Target, a 4-hydroxybenzoyl-CoA thioesterase domain protein from Sandaracinus amylolyticus: MDGAGGARMSGVDRGLREKPPDDAVIVDLEVPFHDVDPLLVAWHGHYYKYFEIARQALQRRHRVDAPDLVSLGFHWYVIETRSRHVSPLRYGEPFSVKAWFCERDPRIGIAYEVVSKKTGKRAARGVTVLVTTRPDGEMLLETPREILERISPS

Starting 65-residue minibinder: MRAFAMVIRPHKPDNPYDADVVSRPVDVTEEEIEALIKEYAAKGYAAVFIDEDGKIYTNPKYLQN

This is the structural model for those sequences.
Amino acid sequence: MDGAGGARMSGVDRGLREKPPDDAVIVDLEVPFHDVDPLLVAWHGHYYKYFEIARQALQRRHRVDAPDLVSLGFHWYVIETRSRHVSPLRYGEPFSVKAWFCERDPRIGIAYEVVSKKTGKRAARGVTVLVTTRPDGEMLLETPREILERISPS
Amino acid sequence: MRAFAMVIRPHKPDNPYDADVVSRPVDVTEEEIEALIKEYAAKGYAAVFIDEDGKIYTNPKYLQN
Repeated sequence: MDGAGGARMSGVDRGLREKPPDDAVIVDLEVPFHDVDPLLVAWHGHYYKYFEIARQALQRRHRVDAPDLVSLGFHWYVIETRSRHVSPLRYGEPFSVKAWFCERDPRIGIAYEVVSKKTGKRAARGVTVLVTTRPDGEMLLETPREILERISPS
Repeated sequence: MRAFAMVIRPHKPDNPYDADVVSRPVDVTEEEIEALIKEYAAKGYAAVFIDEDGKIYTNPKYLQN
């Protein structure tokens, strides 16, 4: 339970619904054997790993990977990942994960869309919420300009 | 201990793959993990905790074999 009375269209809600932008990062993956349940279907929990692979690619594209943030004097901490699952992916099924920023200030939201490359159908949507902190752990109430400049749409 | 908590909420019992999932970092003891798993199970939710070593704590019916 949570989220009751939050912002109207919160970054999470928008990230779960909005159309992926044309500049979304795309990674291509395949469901490995160790991610499947006895019915050979990818278990929900492993989707967070698929999201994180795409997030890493997105962060690298924008030069806000962990080493980049450290050099700027900041850290990002994941405070929540939320996903909505609508159809399964099966062992060996090729799929794509798109990732893009859905919220840039005061927090960071990264949205995902998982699509089966076999069927073309959406398997899941997700959003990771991150907060920016200083190295001592102080949570910042807004996204620093140095970060905003790197993640702004151009 | 520090762990990654994941709560899986199926929309319908006859389609277990249609679900919402929320995950957050937590700091919990093994006793708290056991209690939370039981509490969520009473609500029809799967709770999964993954510690820093990759050990998984959940209701055994959700573990892969």

The binder's second strand pairs with the target strand running through Thr81, Ser83 and His85, while its first strand lies against target Trp43, His44, Gly45 and Tyr48. All structures and outcomes here are model predictions, and experiments might disagree. Each variant mutates the template, meaning the best binder so far.

## I56K

Binder Ile56, in the fourth strand, has no steady target contact. I56K leaves a stronger predicted binder and becomes the template. Lys56 only grazes target Trp43, too little to explain the gain.

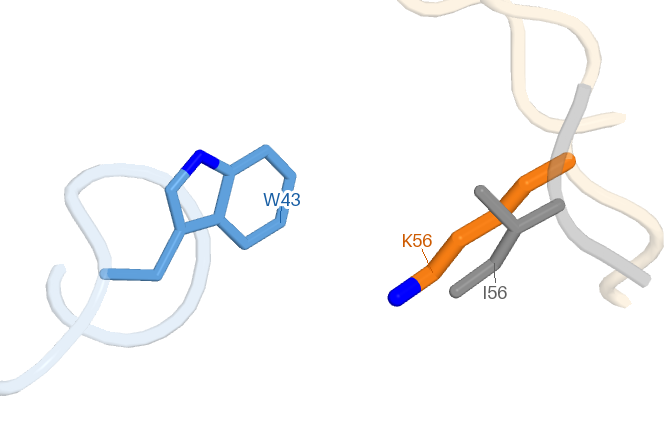
I56K beside target Trp43, with the old side chain gray, the new one orange and target residues blue. Throughout, dashed lines are the polar contacts of just the one model drawn; the text follows the consensus of the predictions, so the two can differ.

## F4L/H11Q/S23A

In this template, Phe4 and loop residue His11 lack steady contacts, while Ser23 rests on target Tyr48 and pairs with Thr81's backbone. With F4L/H11Q/S23A, binding rises, per model, and all three are kept. Leu4 meets Tyr48, Gln11 brushes target Arg84, and Ala23 retains serine's contacts, although two hydrogen bonds disappear elsewhere. Nonpolar packing around Tyr48 may be responsible.

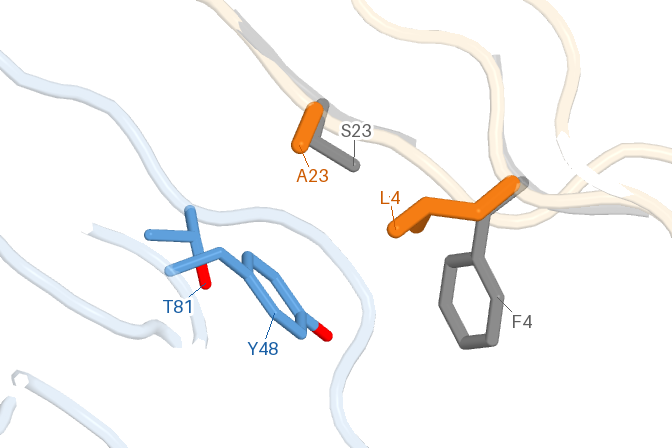
S23A and F4L near target Tyr48 and Thr81.

## L4F

Leu4, in the first strand, lies against target Tyr48. I'd call the reversion L4F a heavy loser for predicted binding. No reliable pose emerges, suggesting that leucine fits here better than a rigid ring.

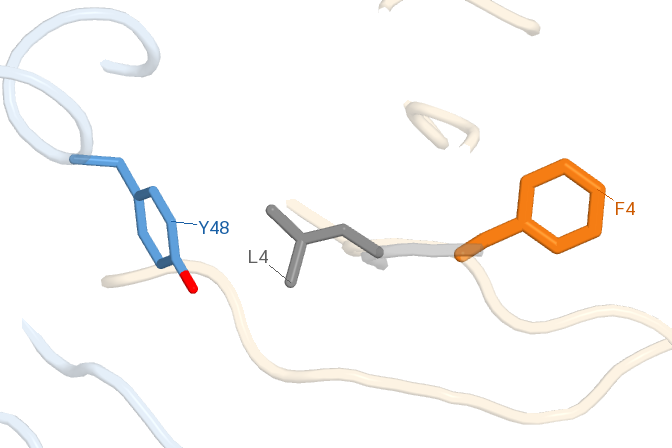
L4F, overlaid on the template's pose, near target Tyr48.

## V7I/D20W

Val7 has no steady contact, and Asp20 forms a salt bridge with target Arg84. Predicted affinity following V7I/D20W increases, making this the template. Ile7 stays off the interface, while Trp20 spreads across target Leu16, Arg82, Ser83 and Arg84. Its broad ring probably repays the lost bridge, though neither mutation is tried alone.

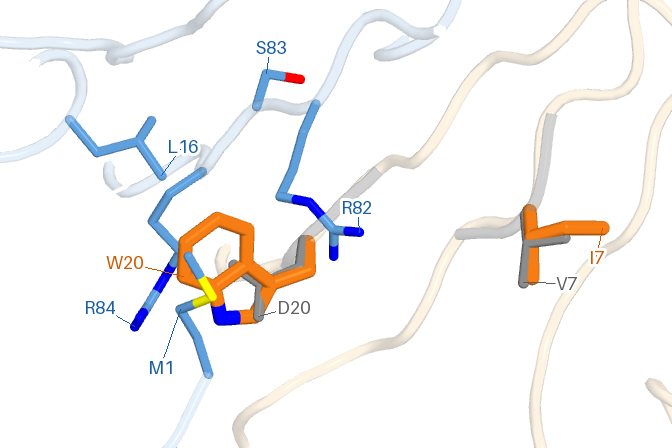
D20W and V7I, with target Leu16, Arg82, Ser83 and Arg84.

## A19I/P25A/Q64F

Ala19 pairs with the backbone of target His85, Pro25 meets target Tyr77 and Ile79, and Gln64 touches target Asp37 and Trp43. If we introduce A19I/P25A/Q64F, we see much looser predicted binding. The model cannot place the binder confidently. Changing both ends of the pairing strand may unsettle it, but Q64F could also contribute.

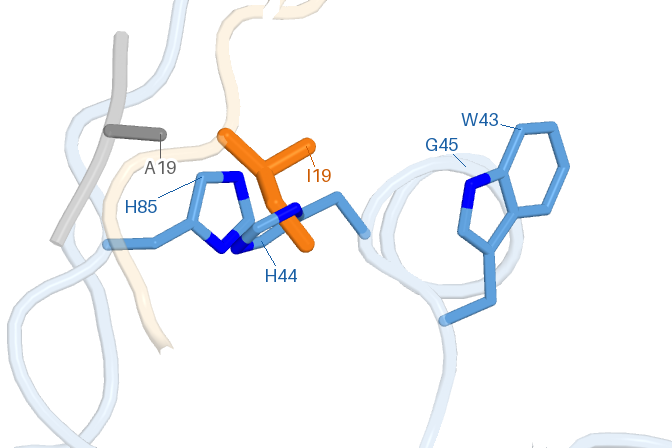
A19I, overlaid on the template's pose, near target His44 and His85.

## A23D

Ala23 sits against target Tyr48 and pairs with Thr81. Against the template, A23D loses badly on predicted affinity. No dependable pose remains, probably because a carboxylate is costly to bury beside Tyr48, with target Glu80 nearby.

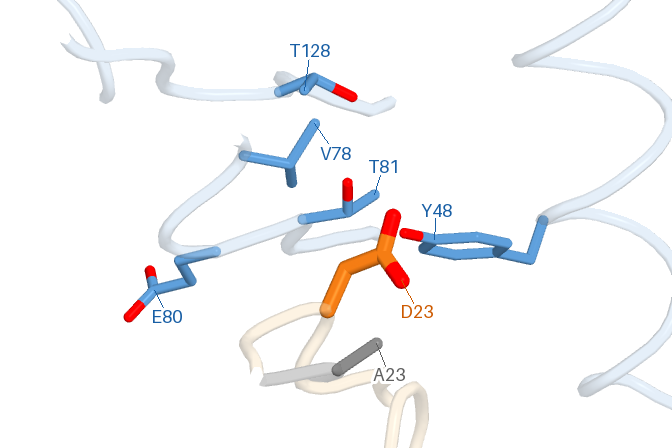
A23D, overlaid on the template's pose, near target Tyr48, Glu80 and Thr81.

## L4R/W20F/R24E

Leu4 contacts target Tyr48, Trp20 covers the patch around target Arg84, and Arg24 forms a salt bridge with target Glu80. L4R/W20F/R24E leaves a far weaker predicted binder, with no trustworthy pose. Charging a nonpolar contact, shrinking the ring and facing Glu80 with another acid could each hurt.

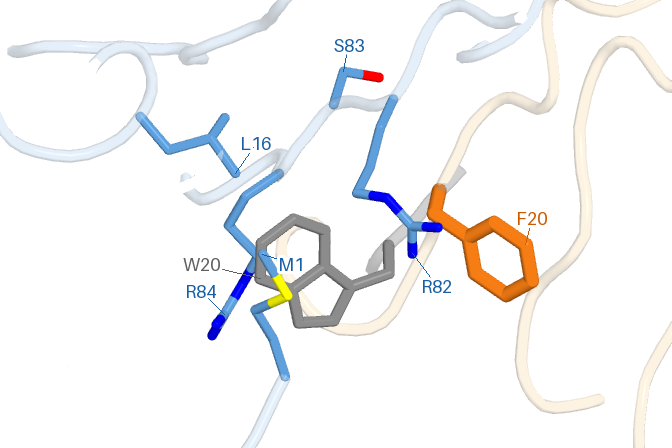
W20F, overlaid on the template's pose, near target Leu16, Arg82 and Arg84.

## E30P/P60Q

Neither helix residue Glu30 nor loop residue Pro60 steadily touches the target. With E30P/P60Q, binding holds steady, per model, and the template stays. Both positions remain off the interface, but the binder's tail trades contacts, perhaps evenly. Tyr62 and Leu63 engage the target, while Gln64 releases target Trp43 and Asn65 loses its bond to target His46.

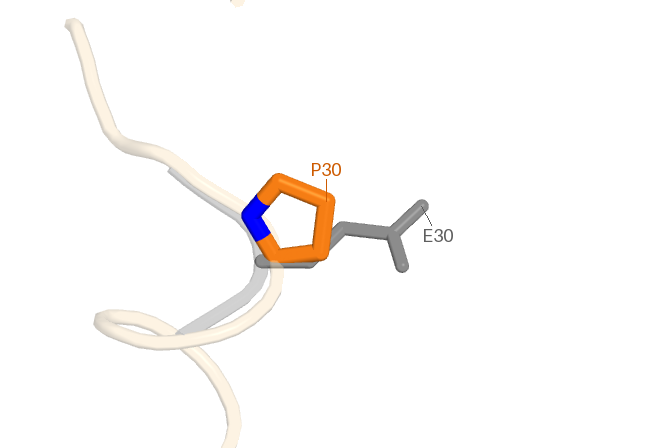
E30P, with no target residue close enough to draw.

## I37K/N65Q

Ile37, in the helix, makes no steady contact, and terminal Asn65 has a backbone hydrogen bond to target His46. I'd call I37K/N65Q a loser for predicted binding. Lys37 stays clear, Gln65 merely skims the target, and Gln64 leaves target Trp43. A looser tail or a less stable helix could be the cause.

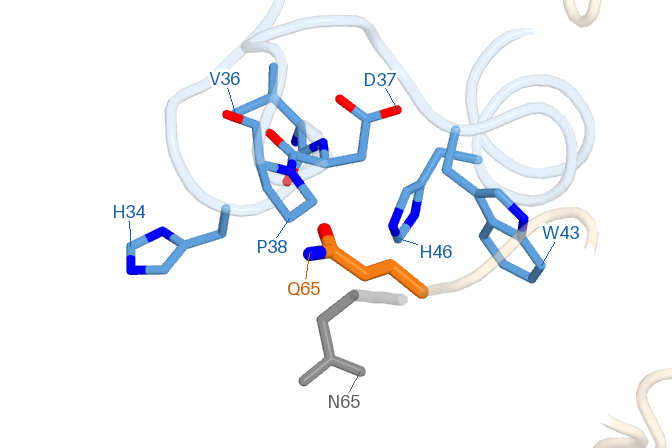
N65Q near target Asp37, Pro38, Trp43 and His46.

## Y45D/P60Q

Loop residues Tyr45 and Pro60 both lack steady target contacts. Predicted affinity following Y45D/P60Q increases, and the pair is carried forward. Neither new residue engages the target, so the effect seems indirect. Lys56 settles on target Trp43 and Tyr62 on target Asp37 and Pro38, while Gln64 and Asn65 lose contacts. The earlier tie also included P60Q, so its partner mutation appears to matter.

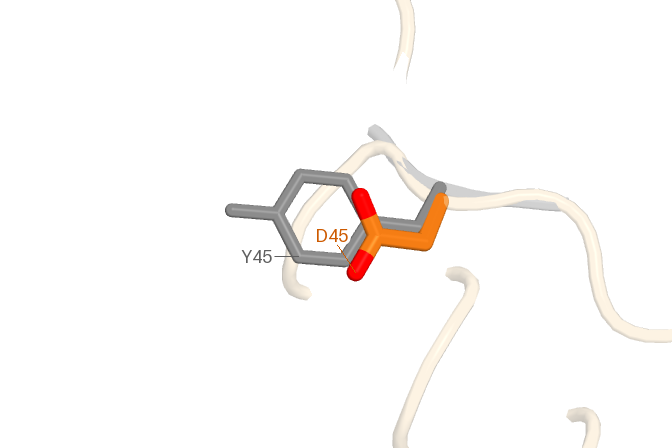
Y45D, with no target residue close enough to draw.

## Y17F

Loop residue Tyr17 nestles against target Val41 and Pro88, with a backbone hydrogen bond to target His44. If we introduce Y17F, we see steady predicted binding, and the template stays. Phe17 preserves all these contacts, so the hydroxyl appears dispensable.

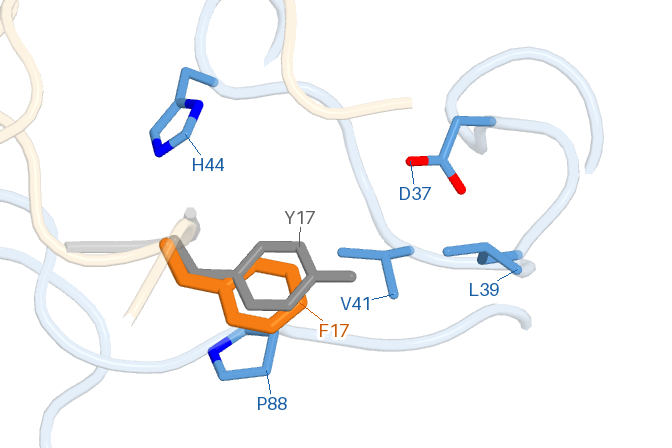
Y17F near target Val41, His44 and Pro88.

## M6Q/P16Q

Met6 lies over target Gly45 and Tyr48, while Pro16 only brushes target His44. Against the template, M6Q/P16Q loses heavily on predicted affinity. The pose becomes uncertain. A polar amide likely suits methionine's patch poorly, and removing proline may also loosen the loop.

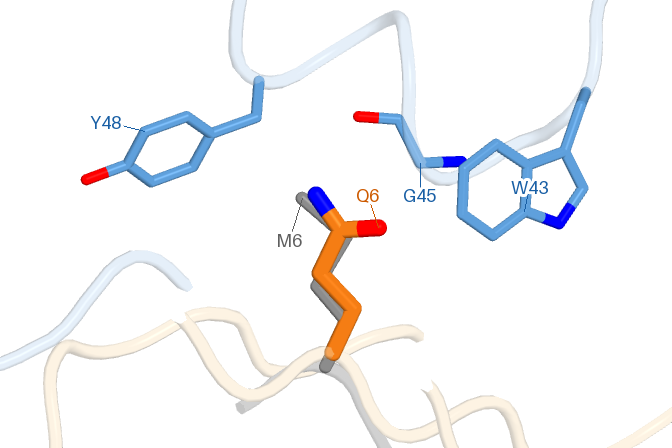
M6Q, overlaid on the template's pose, near target Trp43, Gly45 and Tyr48.

## A19F/Y62S

Ala19 pairs with target His85, and Tyr62 rests on target Asp37 and Pro38. A19F/Y62S leaves a much weaker predicted binder. Phe19 keeps the pairing and presses on target His44 and His85, but Ser62 loses contact, Ile8 leaves target Trp43, and Tyr17 loses its bond to His44. Extra bulk may displace neighbors, compounding the lost tail contact.

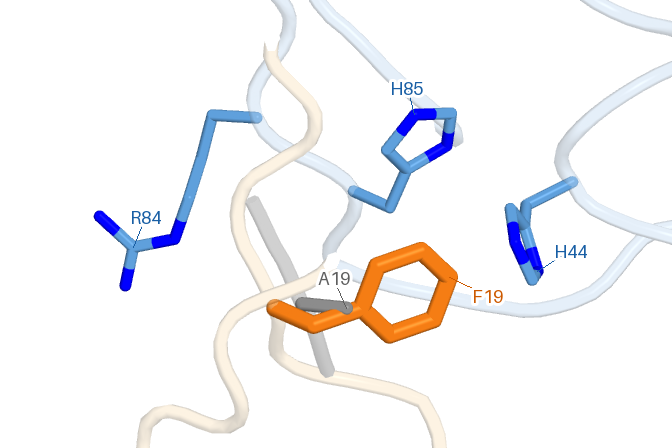
A19F near target His44, Arg84 and His85.

## A19P/V48I

Ala19 bonds to the backbone of target His85, and Val48, in the third strand, touches target Trp43. With A19P/V48I, binding drops sharply, per model, and no convincing pose is found. Proline lacks a backbone NH and probably disrupts strand pairing, though Ile48 may add crowding.

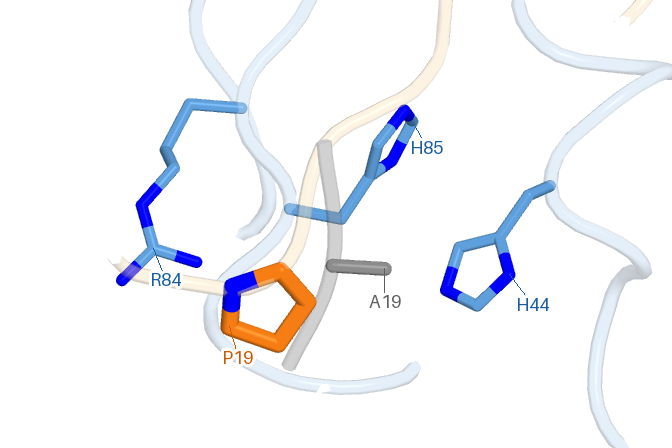
A19P, overlaid on the template's pose, near target His44, Arg84 and His85.

## R24Q/V48L

Arg24 pairs its charge with target Glu80, despite nearby target Arg82, and Val48 contacts target Trp43. I'd call R24Q/V48L a loser for predicted binding. Gln24 only skims target Ile79 and Glu80. Leu48 still reaches Trp43, but Lys56 no longer does. The missing salt bridge is a plausible cause, though not isolated.

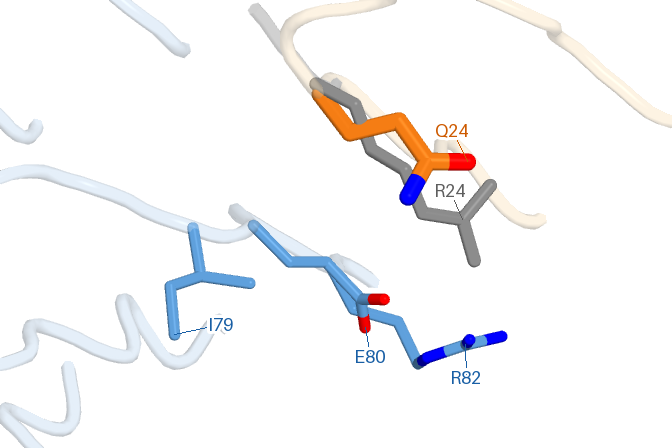
R24Q near target Ile79, Glu80 and Arg82.

## P25W

Pro25 now sits against target Val78. Predicted affinity following P25W decreases. Trp25 makes only glancing contact with target Tyr48, Val78 and Ile79, and Lys56 leaves target Trp43. Despite some new contacts elsewhere, compact proline seems to fit this strand end better.

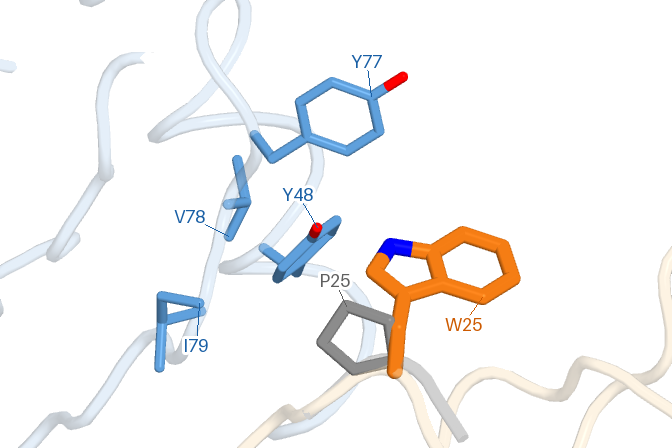
P25W near target Tyr48, Val78 and Ile79.

## P16D/A23K/P25S

Pro16 grazes target His44, Ala23 meets target Tyr48 and Thr81, and Pro25 touches target Val78. If we introduce P16D/A23K/P25S, we see far looser predicted binding, without a credible pose. Lysine, like aspartate before it, probably puts too much charge and bulk at position 23, although two prolines are lost as well.

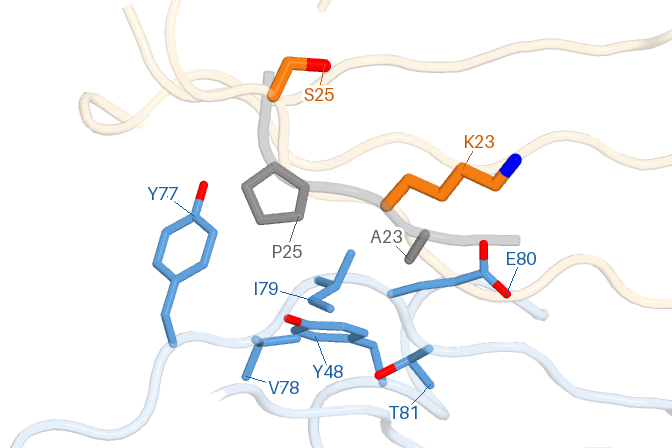
A23K and P25S, overlaid on the template's pose, near target Tyr48, Val78 and Thr81.

## V21A/V48A/K56R

Val21 contacts target His44 and His85 and pairs with target Ser83, while Val48 and Lys56 both touch target Trp43. Against the template, V21A/V48A/K56R loses on predicted affinity. Ala21 keeps only its backbone pairing, Ala48 still meets Trp43, and Arg56 has no steady contact. Thinner packing likely explains the decline.

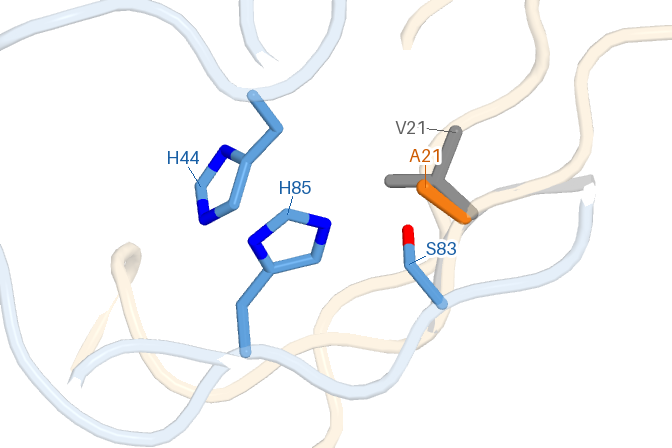
V21A near target His44, Ser83 and His85.

## Y62M

Tyr62, in the tail, leans on target Asp37 and Pro38. Y62M leaves a predicted binder about as good, and the template stays. Met62 touches both only lightly, suggesting that an aromatic ring is not essential here.

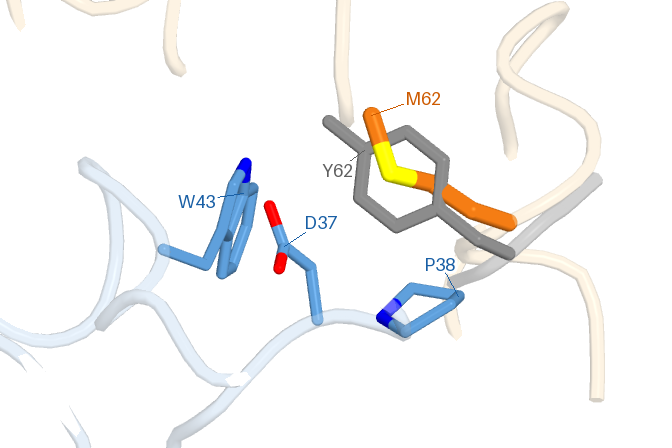
Y62M near target Asp37, Pro38 and Trp43.

## The final design and what the target wants

The best design overall carries F4L/V7I/H11Q/D20W/S23A/Y45D/I56K/P60Q. It has a confidently modelled interface and is predicted to bind far better than the start.

Final binder: MRALAMIIRPQKPDNPYDAWVVARPVDVTEEEIEALIKEYAAKGDAAVFIDEDGKKYTNQKYLQN

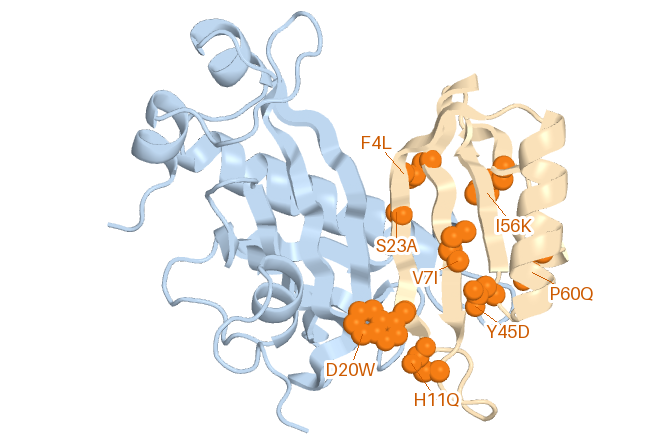
The final complex, with the target pale blue, the binder pale orange and side chains that differ from the start as orange spheres.

The predictions favor an intact pairing strand, with binder Ala19, Val21 and Ala23 bonded to the backbone of target His85, Ser83 and Thr81. Along it, they favor a small residue at 19, a broad aromatic at 20 over target Leu16 and Arg82 through Arg84, and valine at 21 against the histidines. Position 23 is best small and uncharged, 24 positive to meet target Glu80, and 25 a proline.

Beside that strand, nonpolar Leu4 and Met6 cover target Tyr48, while Ile8, Val48, Lys56 and Leu63 surround target Trp43. Either tyrosine or phenylalanine serves at binder position 17, and tyrosine or methionine at 62.

Single mutations argue against phenylalanine at 4, aspartate at 23 and tryptophan at 25. Less certainly, because the evidence comes from combined mutations, the predictions also disfavor polar residues at 4 and 6, bulk or proline at 19, and loss of the positive charge at 24.